A minibinder at the surface of a MarR family protein

The starting design is an 82-residue helical minibinder, and its target is a MarR family protein from Amnibacterium.

Target sequence: MSGESLARGVASELANEGFPRVPAQILLRLMVEPSGAMTSGELSRALELSPAAVSGGVRYLGVLGFVRTDVVPGTRRHVYSLPALPWYASTLSQDRYSPLLAVLEAGLGEVEAGPARDRLAEMAAFFRFLRTEMPRLWEAWQRSRG

Starting design: SRKEDYAAILEFLENRFGPGEGMDALRKAVANIAADDDDDDDDDDDEDDDAFFDALDAVAAENGVSEEDLLIIVFPYMQYLN

The two are predicted to dock like this:
Amino acid sequence: MSGESLARGVASELANEGFPRVPAQILLRLMVEPSGAMTSGELSRALELSPAAVSGGVRYLGVLGFVRTDVVPGTRRHVYSLPALPWYASTLSQDRYSPLLAVLEAGLGEVEAGPARDRLAEMAAFFRFLRTEMPRLWEAWQRSRG
Amino acid sequence: SRKEDYAAILEFLENRFGPGEGMDALRKAVANIAADDDDDDDDDDDEDDDAFFDALDAVAAENGVSEEDLLIIVFPYMQYLN
């Protein structure tokens, strides 16, 4: 199985799980590029995507921090590559839970005691657990790679 | 064409969001693509793209939405080569 064939399969599965398809295609195509870097034109041709789709896709990935953009020296042309922090590890290495917990913790006492408050309290407890454990899991992974 | 793709996105957004500096910038970005595309290659294309998506970010901010969410909404208008 070629690297490109595998990349298409993984991108398709990410899309099936809810990640936007065009960004997924770009992300996985960059994963298998030997040089580690591609221009918009190269991505458009390799993926058979319109130039607008490539540009929107790399913009989306850039907002997420999953792609690095550089300028080709002596030109205004962009080159895209993967940053050092792996995109697939962002859910472990980022604190996604503190904003949600701040809302819950500020408002939970104002909810009338009963089943609804109990469900919200259980949700808060679960996200507190994740906030504590996800960084530990990321650190454990990094140590295992050493 | 990419001007056609961006113009379709502009029309979609004009029908759903009100006037503003971001929307004005978006119109200018689309208009400028025709002028720049006639003479140049990938370099001008990237700059035109940057102008368009910077304007899109401004539209998102004016309307209280994230650029990320707005990009997801507009992807169907620009996905594939024929």

The binder's acidic third helix faces target Arg59, Arg76, Arg77 and His78, and rests Phe53 against target Ser55, Gly56 and Arg59. Its fourth helix gathers Leu71, Ile72 and Phe75 around target Tyr60, while its first touches target Ala52. However plausible, all structures and binding effects described here are computed, not measured. Each trial mutates the best design so far, called the reference, and mutations are always in the binder.

1. Asp42Glu lengthens a side chain that lies against target Arg77. The variant's predicted affinity is similar to that of the reference, which stays. Glu42 forms salt bridges with target Arg45 and Arg77, but binder Met78 loses a backbone hydrogen bond to target Ser50, perhaps offsetting the gain.

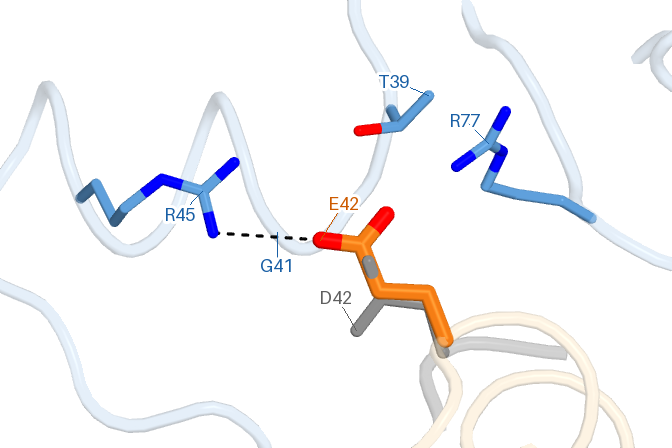
Asp42Glu is shown near target Arg45 and Arg77, with the old side chain gray, the new one orange and target residues blue. These views use one predicted model apiece and draw its polar contacts as dashes; the description keeps to bonds found in a majority of the models.

2. Glu47Asp/Asp49Phe/Glu67Gln alters three acids: Glu47 pairs with target Arg76, Asp49 hydrogen-bonds to target Ser55, and Glu67 pairs with target Arg59. Per the model, the combination probably impairs recognition severely, and it is discarded. No reliable pose emerges. Disturbing three polar contacts together may be too costly, though no single mutation can be blamed.

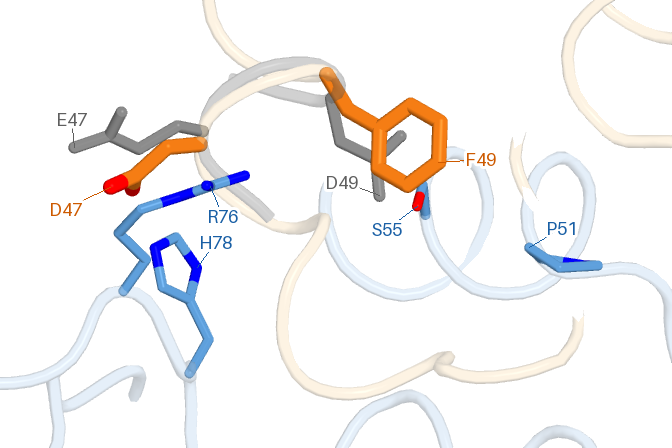
Asp49Phe and Glu47Asp are shown with target Ser55 and Arg76.

3. Asp46Ala removes a carboxylate that hydrogen-bonds to target Ser40 and the backbone of target His78. With alanine in place, the target is predicted to be engaged worse than by the reference. Ala46 still touches His78 but makes neither bond, and binder Asp50 and Met78 each lose a hydrogen bond too. The aspartate probably anchors this polar region.

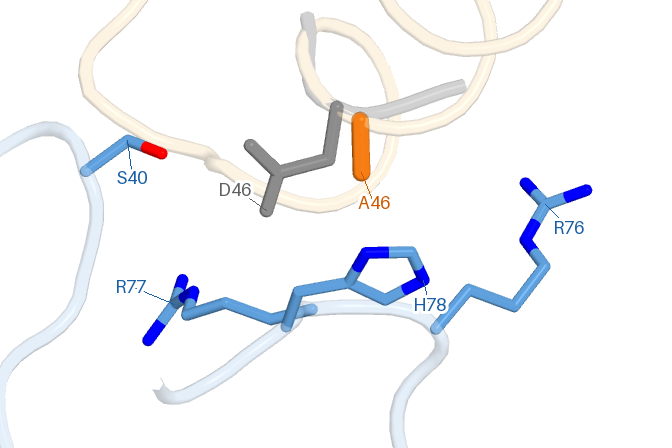
Asp46Ala is shown with target Ser40 and His78.

4. Leu71Gln puts an amide where leucine rests against target Arg59 and Tyr60. The computed call is far worse, and the binder can no longer be placed with confidence. Leucine likely covers the aromatic ring and the arginine's hydrocarbon stem, where a polar group would shed water with little compensation.

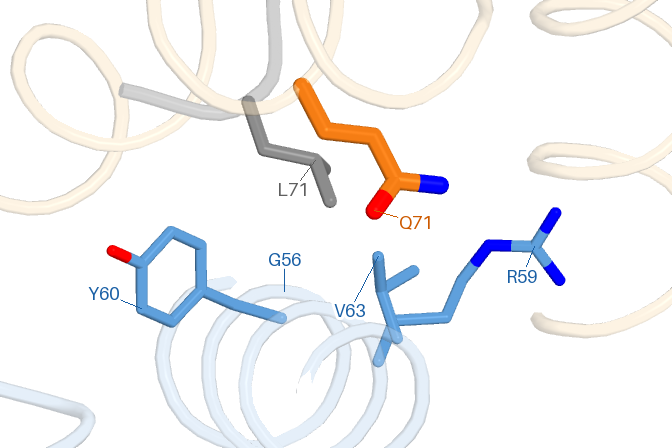
Leu71Gln is shown with target Arg59 and Tyr60.

5. Asp49Asn/Asp57Phe replaces one aspartate that hydrogen-bonds to target Ser55 and another that only grazes target Arg59. Predicted affinity is lower than that of the reference. Asn49 touches Ser55 without the bond, and Phe57 stays peripheral. Target Arg59 trades its salt bridge with binder Glu67 for one with binder Asp50. Either the missing bond or this rearrangement could explain the decline.

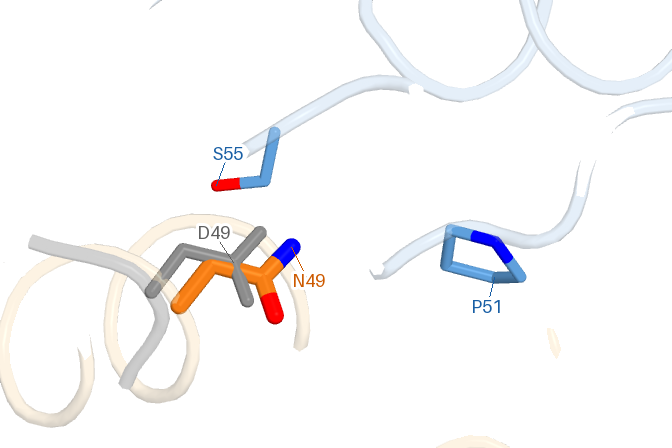
Asp49Asn is shown with target Pro51 and Ser55.

6. Asp5His/Phe53Tyr changes an aspartate touching target Ala52 and the ring lying over target Ser55, Gly56 and Arg59. The model suggests that the pair probably impairs recognition, so it is dropped. Both positions keep their contacts, and Tyr53 adds a hydrogen bond to the Gly56 backbone, but binder Ile72 leaves target Pro20. A small shift in seating may outweigh the extra bond.

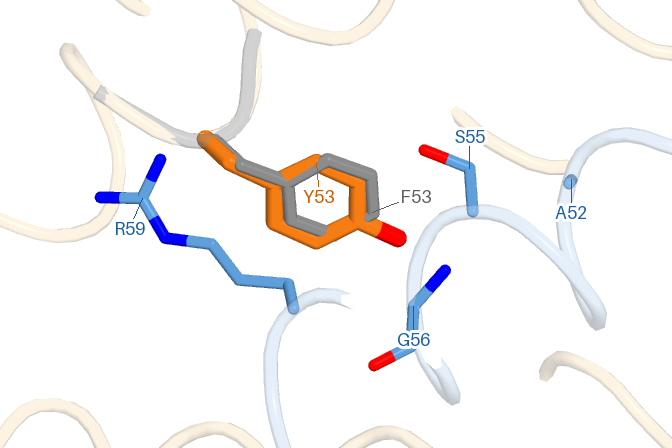
Phe53Tyr is shown with target Ser55, Gly56 and Arg59.

7. Asp50Tyr/Leu71Tyr replaces a hydrogen-bond partner of target His78 and the leucine on target Arg59 and Tyr60. With both tyrosines in place, modelled engagement is far worse than the reference's, and no dependable pose is found. Together with trial 4, this suggests that position 71 prefers a compact nonpolar residue, although Tyr50 may share the blame.

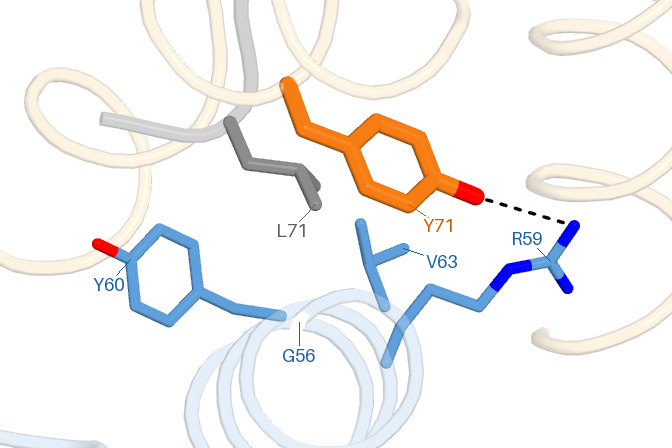
Leu71Tyr is shown with target Arg59, Tyr60 and Val63.

8. Ile72Glu introduces a charge where isoleucine contacts target Pro20 and Tyr60. The predicted call is better, and the variant becomes the reference. Glu72 keeps both contacts and hydrogen-bonds to Tyr60, although binder Met78 loses its bond to target Ser50. Glutamate's methylenes probably preserve the packing while its carboxylate meets the tyrosine hydroxyl.

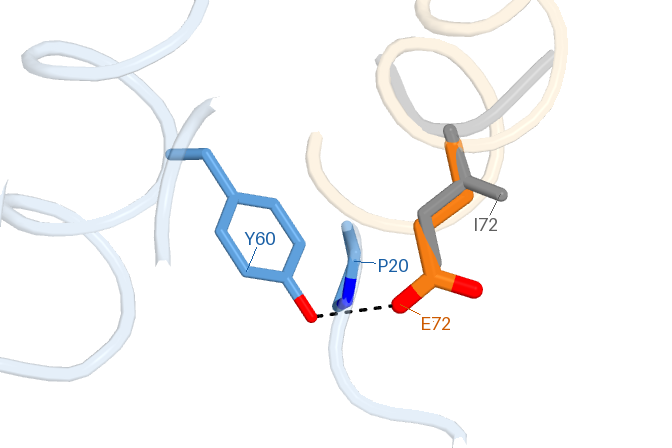
Ile72Glu is shown with target Pro20 and Tyr60.

9. Glu47Gln/Asp54Gly/Asp57Glu removes the acids paired with target Arg76 and Arg59, respectively, and lengthens one at the fringe of Arg59. Expected affinity is lower than that of the new reference. Both original salt bridges disappear, while Glu57 forms its own with Arg59. That replacement seems insufficient, and glycine may also loosen the helix.

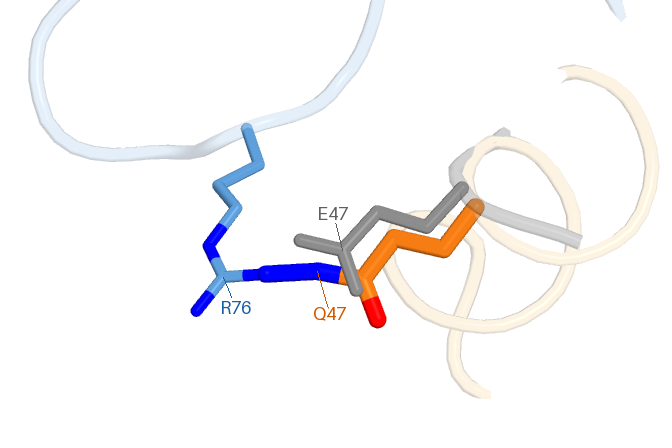
Glu47Gln is shown with target Arg76.

10. Asp50Leu/Phe75Tyr changes an aspartate now only skimming target Arg59 and His78, and a ring nestled among target Pro20, Pro23, Gly56, Gly57 and Tyr60. Per the model, recognition probably suffers greatly, and no trustworthy pose results. The snug site may lack room for a hydroxyl, but the effect of Leu50 cannot be separated.

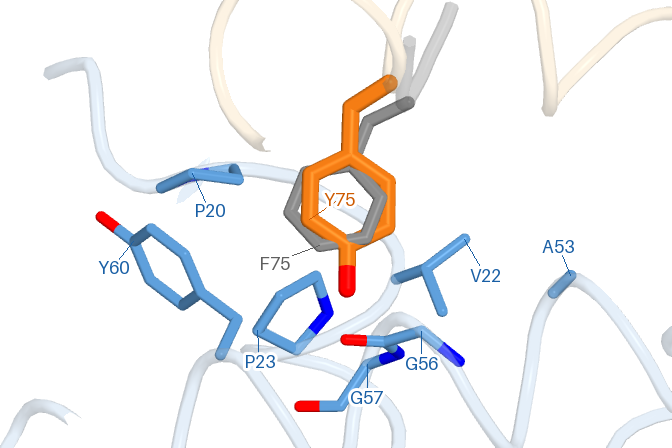
Phe75Tyr is shown with target Pro20, Pro23, Gly56, Gly57 and Tyr60.

11. Asp42Glu/Leu81His alters the aspartate against target Arg77 and a loop leucine now just brushing target Ser50 and Ala52. With both in place, the target is predicted to be engaged better, and this becomes the reference. Glu42 forms a salt bridge with Arg77. His81 lies along target Glu48 to Pro51, hydrogen-bonding to the backbones of Glu48 and Leu49. Since Asp42Glu alone made little difference earlier, histidine is the likelier contributor, though it is not tested alone.

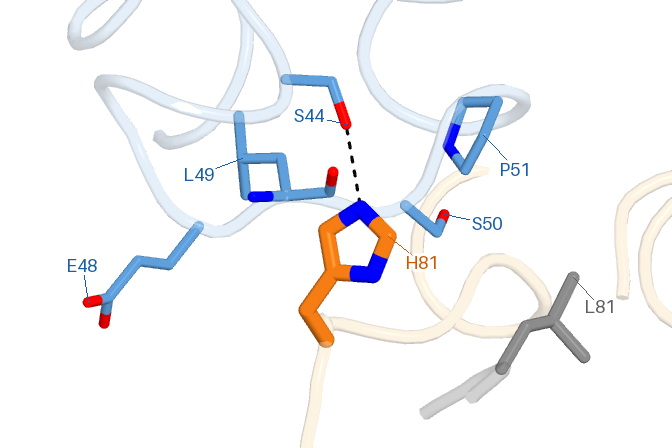
Leu81His is shown with target Glu48, Leu49, Ser50 and Pro51, the old binder laid onto the new pose.

12. Gly20Ser/Asp43Glu/Asn82Gln changes two loop residues without lasting target contacts, plus Asp43, which hydrogen-bonds to the backbones of target Arg76 and Arg77. The computed call is no clear difference, so the reference stays. Glu43 loses the Arg77 bond but reaches target Thr75, Gln82 touches target Leu49 and Ser50, and Ser20 remains unengaged. Gains and losses may roughly cancel.

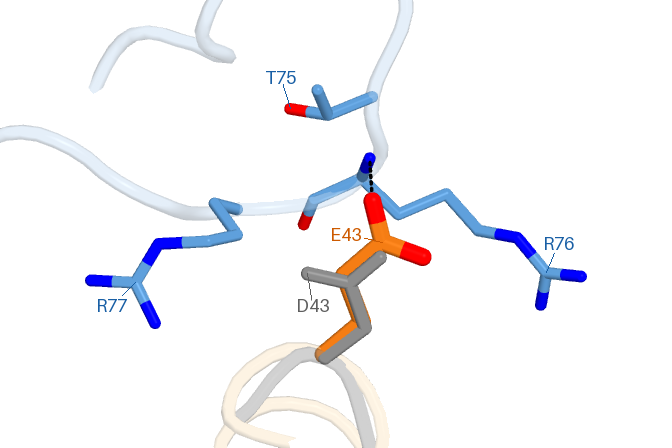
Asp43Glu is shown with target Thr75, Arg76 and Arg77.

13. Asp43Glu alone lengthens that same partner of the target's Arg76 and Arg77 backbone. Predicted affinity is similar to the reference's, and the mutation is not kept. Glu43 again gains target Thr75 and retains only the Arg76 hydrogen bond, suggesting that either acid serves here.

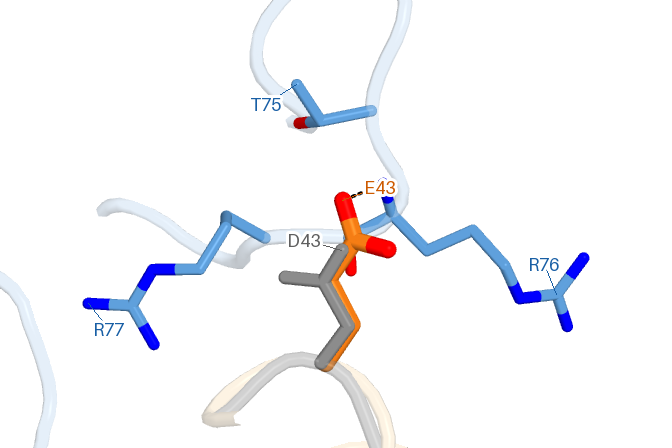
The single mutation Asp43Glu is shown with target Thr75, Arg76 and Arg77.

14. Asp45Gln neutralizes a third-helix residue with no persistent target contact. According to the model, it probably impairs recognition, and it is dropped. Gln45 is equally unengaged, and binder Glu42 even gains a salt bridge with target Arg45. The contacts do not explain the result, though weaker long-range attraction to the target's arginines is possible.

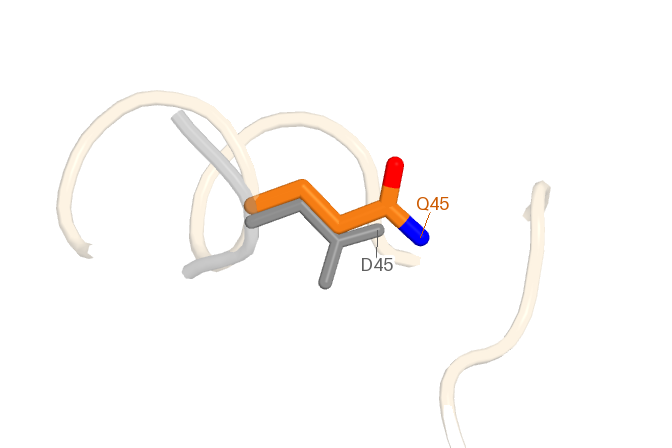
Asp45Gln is shown with no target residue near enough to draw.

15. Asp5Pro/Asp57Ala/Gln79Glu alters three helices. Asp5 touches target Ala52 and hydrogen-bonds to target Ser50, Asp57 grazes target Arg59, and Gln79 bonds through its backbone to Ser50. With these mutations in place, modelled engagement is better, giving a new reference. Pro5 keeps the Ala52 contact, Ala57 stays marginal, and Glu79 rests on target Val22. The Ser50 bonds go, while binder Asp46 regains its bond to target Ser40. A subtle reseating may help, but the contacts single out no cause.

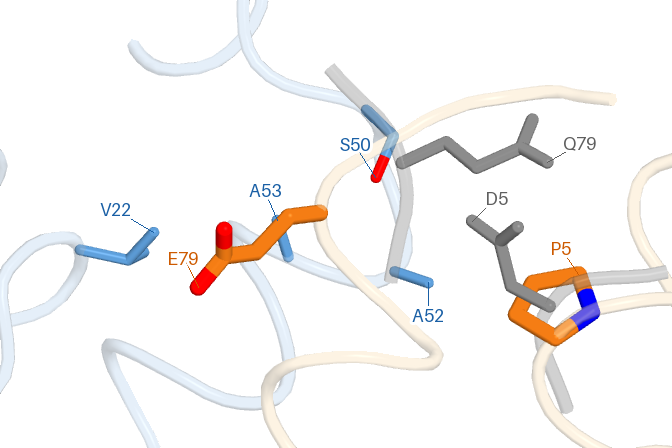
Gln79Glu and Asp5Pro are shown with target Val22, Ser50 and Ala52.

16. Lys3Ala/Asn82Gln changes residues near the binder's two ends, neither in regular contact with the target. The predicted call is no real difference, and the reference stays. Neither replacement engages the target, which probably explains the indifference.

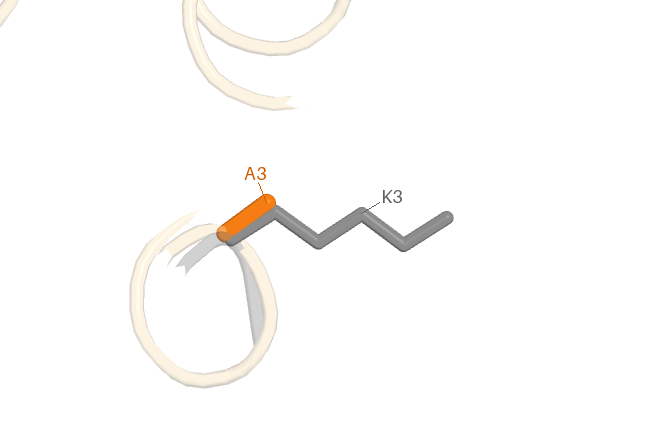
Lys3Ala is shown with no target residue near enough to draw.

The best design comes from trial 15 and carries Asp5Pro/Asp42Glu/Asp57Ala/Ile72Glu/Gln79Glu/Leu81His. It is predicted to bind far better than the starting design, with a confidently modelled interface.

Final design: SRKEPYAAILEFLENRFGPGEGMDALRKAVANIAADDDDDDEDDDDEDDDAFFDALAAVAAENGVSEEDLLEIVFPYMEYHN

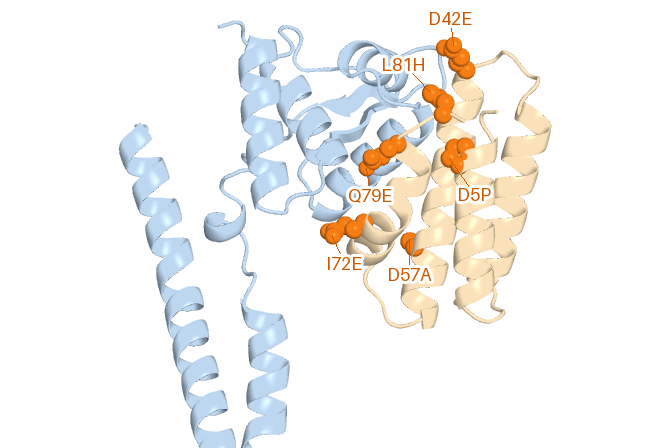
The final complex is shown with the target pale blue, the binder pale orange and side chains that differ from the start as orange spheres.

For this target, the predictions favor a nonpolar center bordered by acids. Binder Phe53, Leu71 and Phe75 cover the target helix around Gly56, Arg59 and Tyr60. At the rim, glutamate is preferred to isoleucine at binder position 72, apparently because it both packs and hydrogen-bonds. Among the binder's other acids, Asp46, Asp49 and Asp50 supply hydrogen bonds to target Ser40, Ser55 and His78, Glu47 pairs with target Arg76, and Asp54 and Glu67 pair with target Arg59. Binder positions 42 and 43 accept either acid. Binder Pro5, Ala57, Glu79 and His81 are supported only in combinations, and His81 ultimately retains just its contact with target Ser50.

The predictions argue most directly against a polar residue at binder position 71, trimming Asp46 or neutralizing Asp45. With less certainty, since the mutations came in groups, they also discourage tyrosine at binder positions 53 and 75, bulky residues at 49 and 50, and removal of the acids that pair with the target's arginines.